Refining a minibinder for a methionine-rich site

A surface rich in methionine poses an awkward chemical problem. Its side chains are greasy but flexible, offering plenty to bury and little fixed shape to match, and the polar groups among them need hydrogen-bond partners once water is excluded. The site considered here, on a lipocalin-like domain-containing protein from Phocaeicola coprophilus, mixed methionines and valines with serines and asparagines across its strands and loops.

Target sequence: MKLKNLFAMTTIALSLIACSSNEPSDPAMEAAKAVANNYEGTFKMYVMNNNVGESAMTVQIKDQKDGKVSLEIPETGSGSMVMSAFSLTDVLVTQNGENYTLSKADTSLVAGNTNLKIQDFTGTVSGSNAQFKMSVTPGSMPMAITCEFTTTQ

Starting minibinder, 78 residues: MRALREFLDRVKDPAEKRVVEQILGQILARHGGREEYVDRRFEEYLRRNPFREPIWGHFRFMARFRAEMEREAERLQQ

Predicted structure:
Amino acid sequence: MKLKNLFAMTTIALSLIACSSNEPSDPAMEAAKAVANNYEGTFKMYVMNNNVGESAMTVQIKDQKDGKVSLEIPETGSGSMVMSAFSLTDVLVTQNGENYTLSKADTSLVAGNTNLKIQDFTGTVSGSNAQFKMSVTPGSMPMAITCEFTTTQ
Amino acid sequence: MRALREFLDRVKDPAEKRVVEQILGQILARHGGREEYVDRRFEEYLRRNPFREPIWGHFRFMARFRAEMEREAERLQQ
């Protein structure tokens, strides 16, 4: 009995909030929402300017619901040059007109059983087109892998 | 360069082999093209460091060897 009355009072309060004009949305929240999507394209890996892997893939940009996004990078590469799937979280999104810039400070994360150092991340999104670039260093290796993703047109 | 040649001949992935060969070229250039010296240092490195990594294994191993050879070149310049 009291639970139903509490539910009704909560519903009325929610209705009142919905009837009021919402304050302008946070620009970061709107930008994150706008770029969240699946992007089909080609992921390329370079070591010392050699293409060491090229894979068709779908990169998912997820809205974290906090004004940031995450990039879900599936397992990529071929032969002995395979990189485990990983998630790059807390990516900032800045809008300039119809273009969005993705940025992330240098960070470390775990992919499968390997620590990855991610450096020099940059990205852009415009409509259904996305491009990302970063340097990835697995473990304590003295060399980075240059990674690039570009949507297929 | 027997030890290095045997190592290189076991790299099956052509893309990995190109990178491993480029790393070796950098090591040789850093050490004045001294092939016998670099090969002996590689043979010693192999004895101290087991090679067992199946994914990116040859690249990872050669990158670690390159780091050792860079430290050696810095020592020799003192």
């Amino acid at each position: 009995m009291k639970l139903k009355n509490l539910f009704a009072m909560t519903t009325i309060a929610l209705s009142l909030i919905a009837c009021s004009s919402n304050e302008p949305s946070d620009p970061a929240m709107e930008a994150a929402k706008a770029v969240a999507n699946n992007y089909e394209g080609t992921f390329k890996m370079y070591v010392m300017n050699n293409n060491v892997g090229e894979s068709a893939m779908t990169v998912q940009i997820k809205d974290q619901k906090d004004g940031k996004v995450s990039l879900e990078i599936p397992e990529t590469g071929s032969g002995s040059m395979v990189m485990s799937a990983f998630s790059l979280t807390d990516v900032l999104v800045t809008q300039n007109g119809e273009n969005y810039t993705l940025s992330k400070a240098d960070t470390s994360l775990v992919a499968g059983n390997t620590n990855l150092k991610i450096q020099d991340f940059t990205g852009t999104v415009s409509g259904s087109n996305a491009q990302f670039k970063m340097s990835v260093t697995p473990g304590s290796m003295p060399m980075a892998i240059t990674c690039e993703f570009t949507t297929t047109q | 360069m027997r030890a290095l040649r045997e190592f290189l001949d076991r790299v099956k992935d052509p893309a990995e082999k190109r990178v491993v060969e480029q790393i070796l070229g950098q090591i040789l250039a850093r050490h004045g093209g001294r092939e016998e010296y670099v090969d002996r240092r590689f043979e010693e490195y192999l004895r101290r460091n087991p090679f067992r990594e199946p994914i990116w294994g040859h690249f990872r191993f050669m990158a670690r060897f390159r780091a050792e050879m860079e430290r050696e070149a810095e020592r020799l310049q003192q």

All structures and effects on binding were computed, not measured. Each candidate was made from the working design, meaning the best so far, and compared with it.

1. Binder arginine 18 was changed to tyrosine and phenylalanine 59 to tyrosine. All told, this candidate was predicted to bind more weakly. Arg18, in helix 2, had hydrogen-bonded to the backbone of target Asn51, while Phe59, in helix 4, had rested against target Val47, Met81, Met141 and Met143. A hydroxyl may have been unwelcome in that nonpolar patch, but the candidate could not be placed reliably, so its contacts were unknown. The starting design was kept.

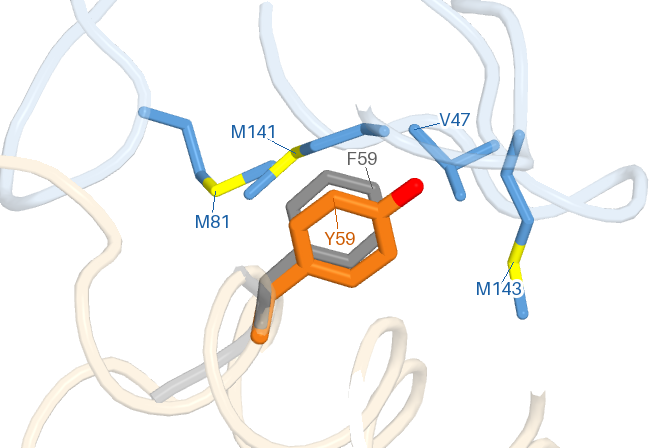
Phenylalanine 59 (old side chain, gray) to tyrosine (new, orange), overlaid on the earlier pose, with target Val47, Met81, Met141 and Met143 in blue. Each close-up shows one of several predicted models, with close polar atoms joined by dashes; a bond that most other predictions lack is treated as absent in the text.

2. Glutamine 22 to asparagine and proline 54 to histidine: predicted binding deteriorated against the working design. Gln22 had lain against target Met48 and hydrogen-bonded to its backbone and to target Asn50. Pro54, in a binder loop, had made no lasting contact. No dependable pose emerged. The shorter amide may have fallen short of its partners, or the loop may have loosened without proline. Neither replacement was kept.

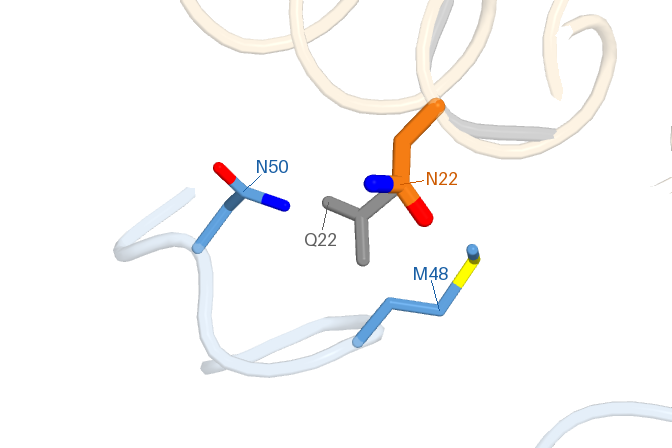
Glutamine 22 to asparagine, overlaid on the earlier pose beside target Met48 and Asn50.

3. With valine 19 changed to threonine and phenylalanine 59 to tyrosine, the binder was expected to grip the target worse. Val19 had nestled against target Val47 and Asn50, so both replacements put hydroxyls where hydrocarbon had met the target. The new pose was uncertain, and the pair was dropped. Tyr59 had now appeared in two losing candidates, which made it suspect, although it was never tested alone.

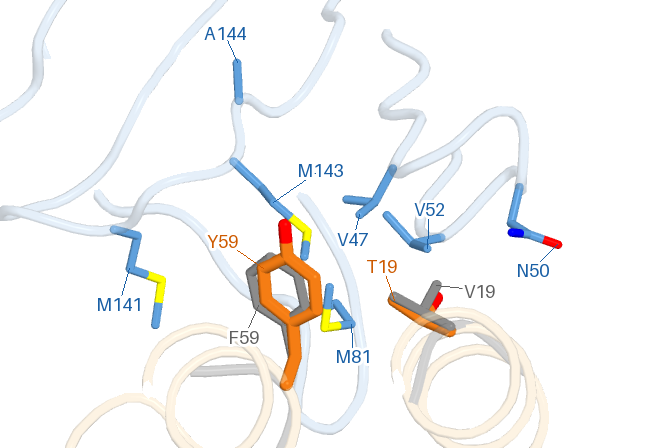
Valine 19 to threonine and phenylalanine 59 to tyrosine, overlaid on the earlier pose near target Val47, Asn50, Met81 and Met143.

4. In silico, changing aspartate 13 to asparagine and glutamate 16 to aspartate left predicted affinity about the same. Loop residue Asp13 had hydrogen-bonded to the side chain and backbone of target Ser80, whereas Asn13 held no steady contact. Asp16 settled against target Met81, which Glu16 had only grazed, and binder Trp56 reached target Met45. Either the gains offset the losses or those hydrogen bonds were worth little. The working design stood.

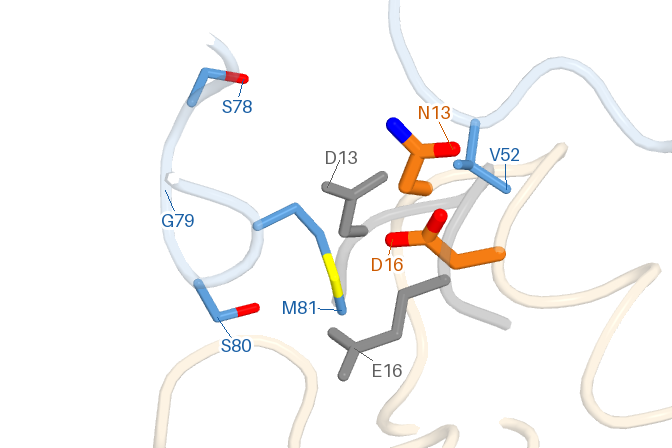
Aspartate 13 to asparagine and glutamate 16 to aspartate, near target Val52, Ser80 and Met81.

5. Phenylalanine 59 was changed to proline and alanine 63 to phenylalanine. Overall, the candidate was modelled as a weaker binder. Ala63 had sat against target Pro142, one helical turn from Phe59. Proline lacks the backbone hydrogen that helix bonding needs, and a phenyl ring takes far more room than a methyl group, so either could have upset helix 4. No trustworthy pose was available to decide between them, and both were discarded.

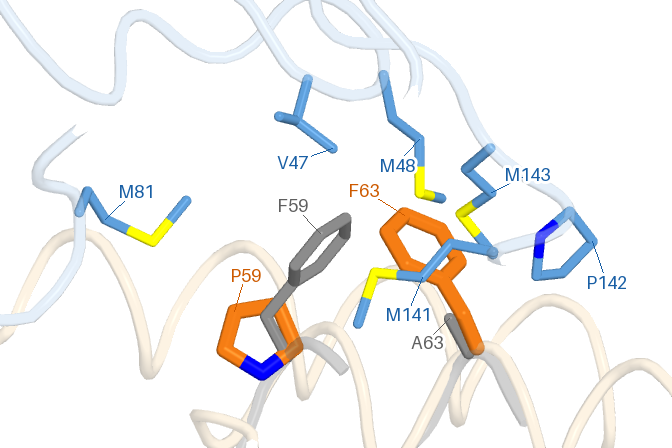
Phenylalanine 59 to proline and alanine 63 to phenylalanine, overlaid on the earlier pose near target Val47, Met81, Pro142 and Met143.

6. Isoleucine 55 to proline and phenylalanine 59 to leucine: computed binding improved over the working design. Pro55 gave up the contact of Ile55 with target Val82, and Leu59 only brushed target Met81 and Met143. Elsewhere, binder Asp13 gained target Met81 while losing a hydrogen bond to target Ser80, and binder Trp56 gained target Met45. The thinner contacts at the replaced positions did not explain the result; perhaps a stiffer loop or a smaller side chain let the binder seat differently. Both replacements were carried forward.

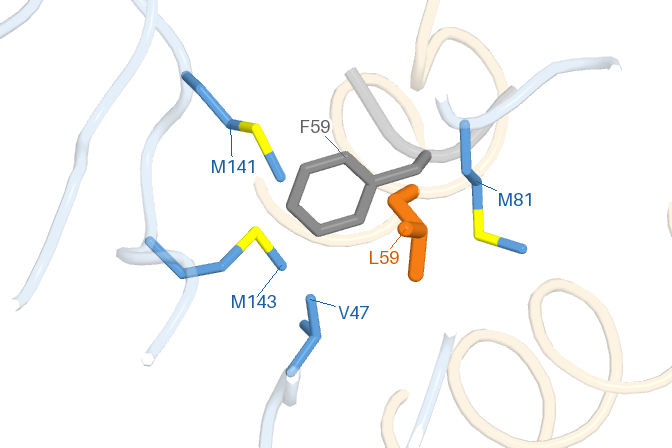
Phenylalanine 59 to leucine, with target Val47, Met81, Met141 and Met143.

7. With histidine 58 changed to tyrosine and arginine 64 to histidine, the binder was predicted to grip better. In helix 4, Tyr58 leaned on target Ser80, where His58 had made no steady contact. Arg64 had hydrogen-bonded to target Ser140; His64 bonded to that residue's backbone and lay against it and target Pro142. A compact ring able both to pack and to hydrogen-bond plausibly suited this loop, though Tyr58 may have contributed as much. Both joined the working design.

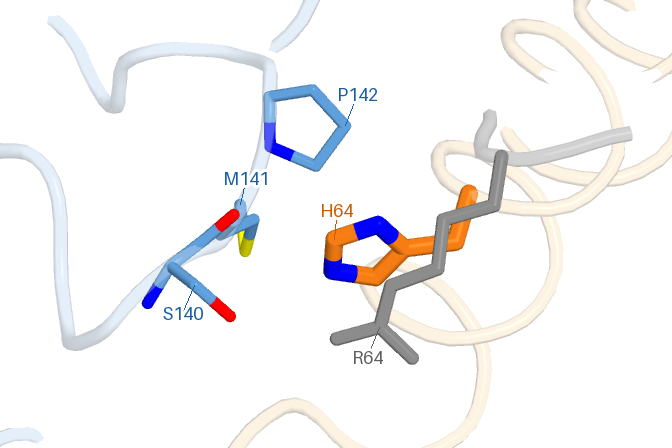
Arginine 64 to histidine, beside target Ser140, Met141 and Pro142.

8. In silico, changing alanine 15 to glycine and isoleucine 23 to methionine made no clear difference to expected affinity. Without its methyl group, position 15 merely skimmed target Val52. Met23 covered target Met48 and Met143 just as Ile23 had, and binder Val19 also reached Met48. The flexible methionines apparently accepted either nonpolar shape. The working design was unchanged.

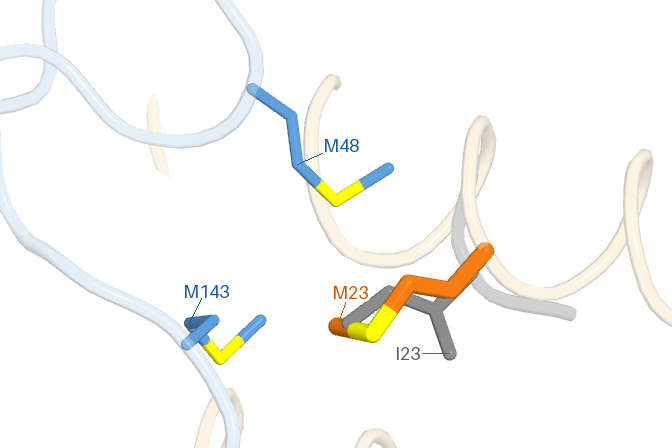
Isoleucine 23 to methionine, with target Met48 and Met143.

9. Alanine 15 was changed to leucine and arginine 66 to lysine. Taken together, the replacements were predicted to weaken binding. Leu15 met target Val52 as alanine had, finding no new partner, and Lys66 lost the faint contacts of Arg66 with target Met48, Pro142 and Met143. Other contacts were gained, including a hydrogen bond from binder Gln22 to the backbone of target Met48, so the interface offered no clear explanation. The candidate was set aside.

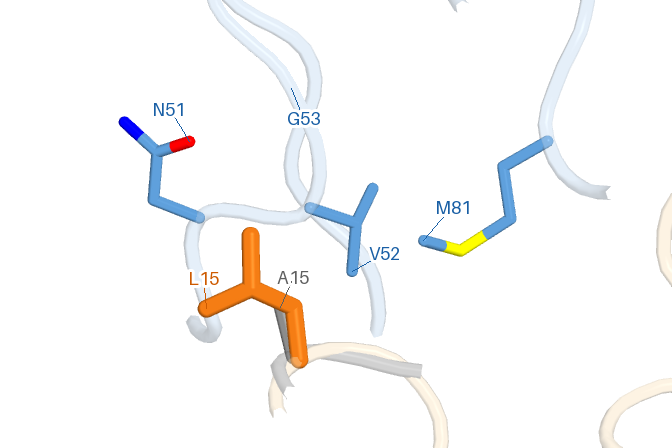
Alanine 15 to leucine, near target Asn51, Val52, Gly53 and Met81.

10. Arginine 18 to serine and alanine 63 to proline: modelled binding deteriorated sharply. In the working design, Arg18 only grazed target Asn50, whereas Ala63 fitted against target Pro142 and Met143. The candidate had no reliable pose. Proline distorting helix 4 where it met the target seemed the likelier cause, but an effect of Ser18 could not be excluded. Neither was retained.

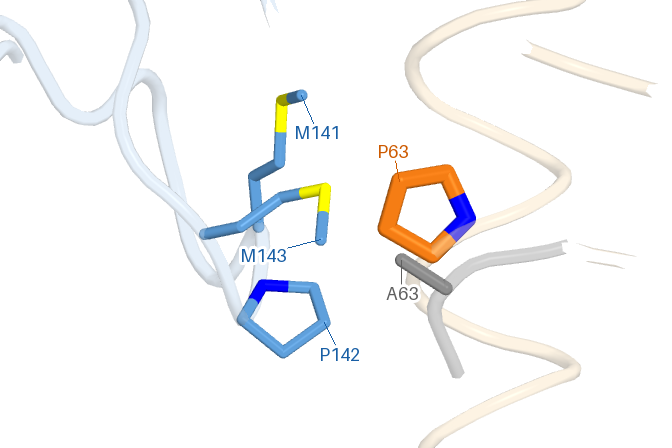
Alanine 63 to proline, with target Met141, Pro142 and Met143.

11. With proline 54 changed to glycine and leucine 59 to isoleucine, the binder was computed to grip far better. Gly54 kept only a glancing contact with target Ser80, on which Pro54 had come to rest, and position 59 shifted its packing from target Val47 to Met143. Nearby, binder Trp56 gained packing against target Val82 and Met141. A more pliable loop and a differently branched side chain may together have helped the tryptophan settle, so the benefit need not have arisen at the replaced residues themselves. This became the working design.

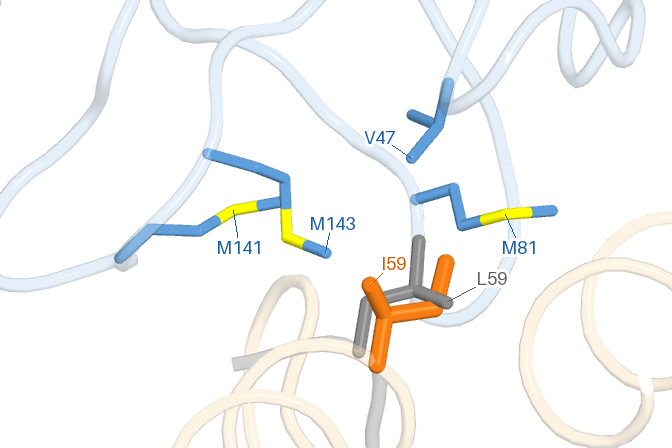
Leucine 59 to isoleucine, among target Val47, Met81, Met141 and Met143.

12. In silico, changing isoleucine 23 to valine and glutamine 26 to arginine was not expected to alter affinity appreciably. The smaller Val23 still reached target Met48 and Met143, and Arg26 lay along Met48, which Gln26 had scarcely met. Binder His64 lost its hydrogen bond to the backbone of target Ser140. Position 23 again seemed tolerant of another nonpolar side chain, but the candidate was not adopted.

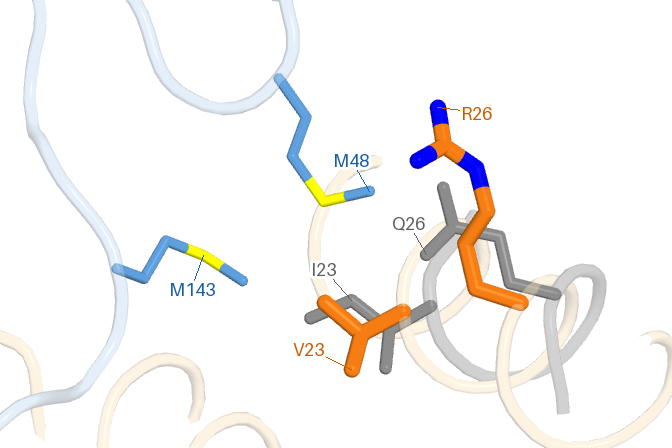
Isoleucine 23 to valine and glutamine 26 to arginine, with target Met48 and Met143.

13. Glutamate 16 was changed to leucine and glutamine 22 to tryptophan. All told, this candidate was predicted to bind far more weakly. Glu16 by now hydrogen-bonded to target Ser80 and rested on Met81, while Gln22 bonded to target Asn50 and the Met48 backbone. Leucine's side chain cannot hydrogen-bond, and a bulky indole is a poor mimic of an amide. No credible pose was found, but the result suggested that even this greasy site needed polar partners. The pair was rejected.

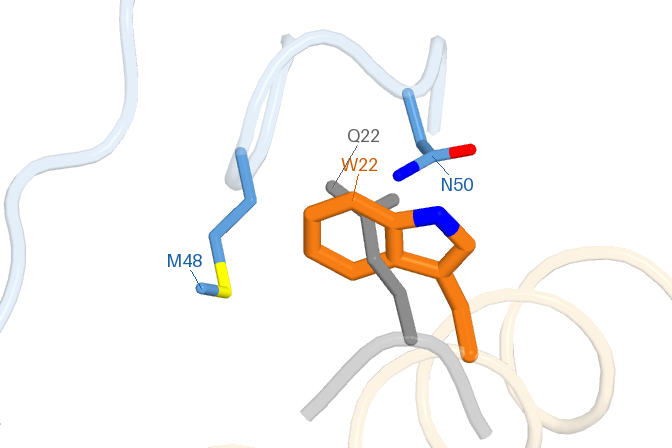
Glutamine 22 to tryptophan, beside target Met48 and Asn50.

14. Alanine 63 to glutamate and arginine 66 to glutamate: predicted binding declined. Glu63 kept alanine's contacts with target Pro142 and Met143, added Met141 and hydrogen-bonded to the Met143 backbone. Glu66, like Arg66, stayed at the fringe. The added contacts did not account for the loss, and the cost of stripping water from a carboxylate beside methionines may have outweighed them. The working design stayed as it was.

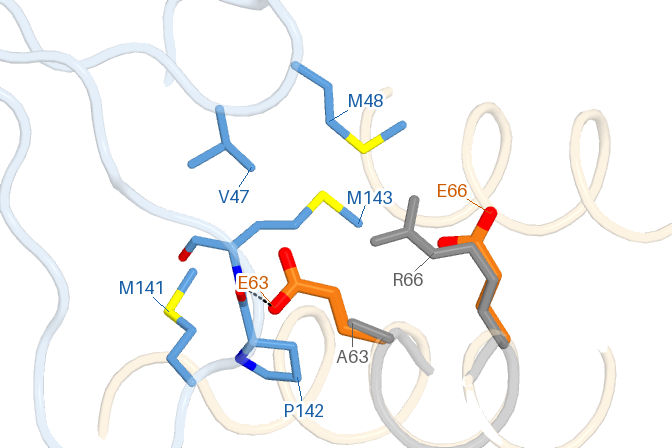
Alanine 63 to glutamate and arginine 66 to glutamate, near target Met48, Met141, Pro142 and Met143.

15. With arginine 60 changed to aspartate and alanine 67 to valine, the binder was expected to hold the target better. Asp60 lay against target Met141 as Arg60 had, while Val67 reached target Pro142, with which Ala67 had made no lasting contact. Binder Gln26 gained target Met48, and binder Trp56 lost Met141. Extending the nonpolar face of helix 4 was a plausible reason, though the charge reversal could also have mattered. Both replacements were carried forward.

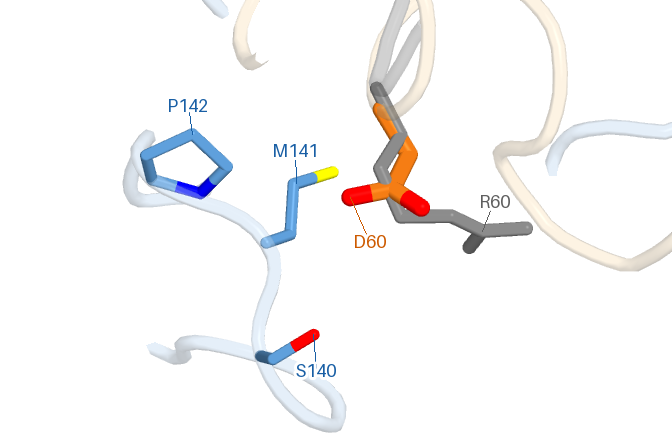
Arginine 60 to aspartate, with target Ser140, Met141 and Pro142.

16. In silico, changing tryptophan 56 to tyrosine and valine 67 to methionine lowered predicted affinity. From its loop, Trp56 had spanned target Met45, Val52, Met81, Val82, Pro138 and Ile145 and hydrogen-bonded to the Val82 backbone. Tyr56 retained only the packing against Met81 and Ile145 and a backbone-to-backbone bond with target Ser80. Met67 still met target Pro142, so loss of the broad indole ring was the more probable cause. Neither replacement was kept.

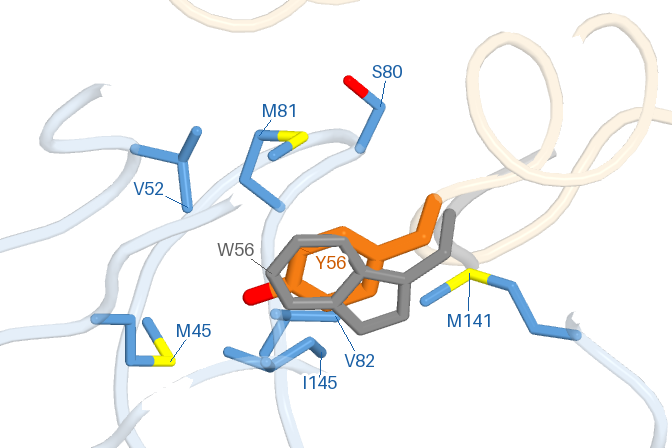
Tryptophan 56 to tyrosine, among target Met45, Val52, Ser80, Met81, Val82 and Ile145.

17. Lysine 12 was changed to proline and isoleucine 59 to phenylalanine. Overall, the candidate was computed to bind much more weakly. Neither residue at loop position 12 engaged the target steadily. Phe59 pressed on target Val47, Met141 and Met143, which Ile59 now touched only lightly, while binder Trp56 gained target Val47 and lost Pro138. The ring may have nudged the tryptophan from its preferred seat, consistent with candidate 6, though Pro12 could also have strained its own loop. The working design was retained.

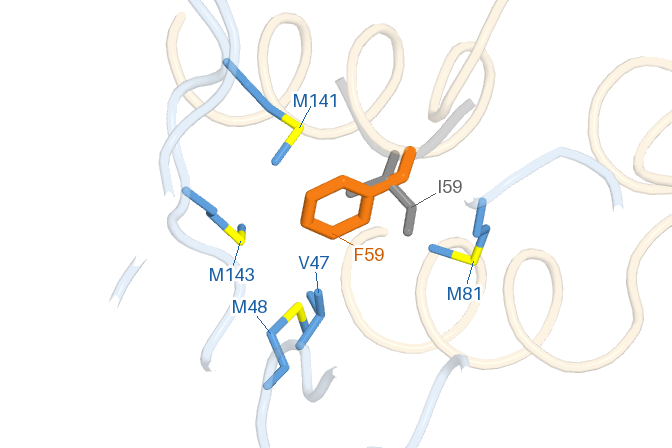
Isoleucine 59 to phenylalanine, with target Val47, Met48, Met81, Met141 and Met143.

18. Glycine 54 to aspartate and histidine 64 to glutamine: modelled binding held roughly steady. Asp54 skimmed target Ser80 as glycine had, and Gln64 reproduced histidine's bond to the target Ser140 backbone and its packing against Pro142. Evidently neither glycine's flexibility nor histidine's ring was essential. Binder Gln26 lost target Met48, while binder Ile59 gained target Val47. The replacements were not adopted.

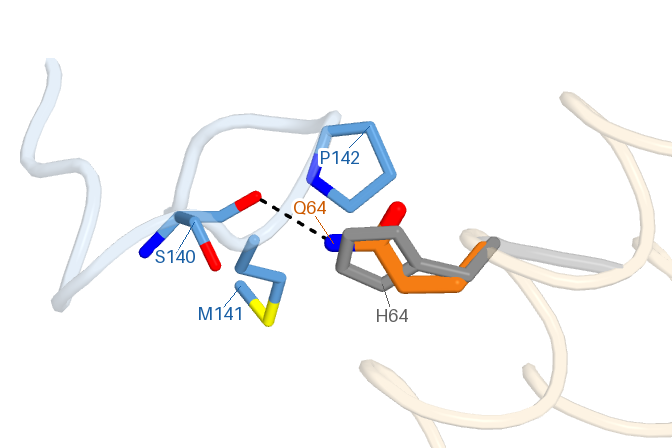
Histidine 64 to glutamine, beside target Ser140, Met141 and Pro142.

The best design overall was candidate 15, which differed from the start by Gly54, Pro55, Tyr58, Ile59, Asp60, His64 and Val67. It was predicted to bind far better than the starting design, and its interface was modelled with confidence.

Final sequence: MRALREFLDRVKDPAEKRVVEQILGQILARHGGREEYVDRRFEEYLRRNPFREGPWGYIDFMAHFRVEMEREAERLQQ

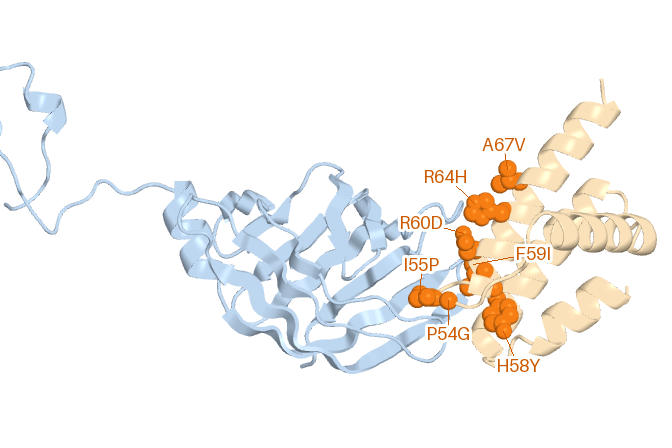
The final complex, with the target in pale blue, the binder in pale orange and side chains that differ from the start as orange spheres.

The predictions favored an interface built around tryptophan at binder position 56, spread across target Met45, Val52, Met81, Val82, Pro138 and Ile145 and hydrogen-bonded to the target's loop backbone. Beside it, they preferred a medium aliphatic side chain at 59, with isoleucine faring best in the company of Gly54 and Pro55. Along the target loop from Ser140 to Met143, they favored a small alanine at binder position 63, a hydrogen-bonding histidine or glutamine at 64, and valine at 67 together with aspartate at 60. On helix 2, they favored keeping Ala15 and Val19 against the target's strands, a nonpolar residue at 23, and polar Glu16 and Gln22 facing target Ser80 and Asn50.

The predictions disfavored candidates with an aromatic ring at 59, proline within helix 4, a bulky or charged residue at 63, a smaller ring at 56, or a shorter or bulkier substitute for Gln22. Because replacements came in pairs, each of these preferences remained an inference. More contacts did not reliably mean better predicted binding: the favored designs appeared to leave the tryptophan room to settle while giving the site's polar groups their partners.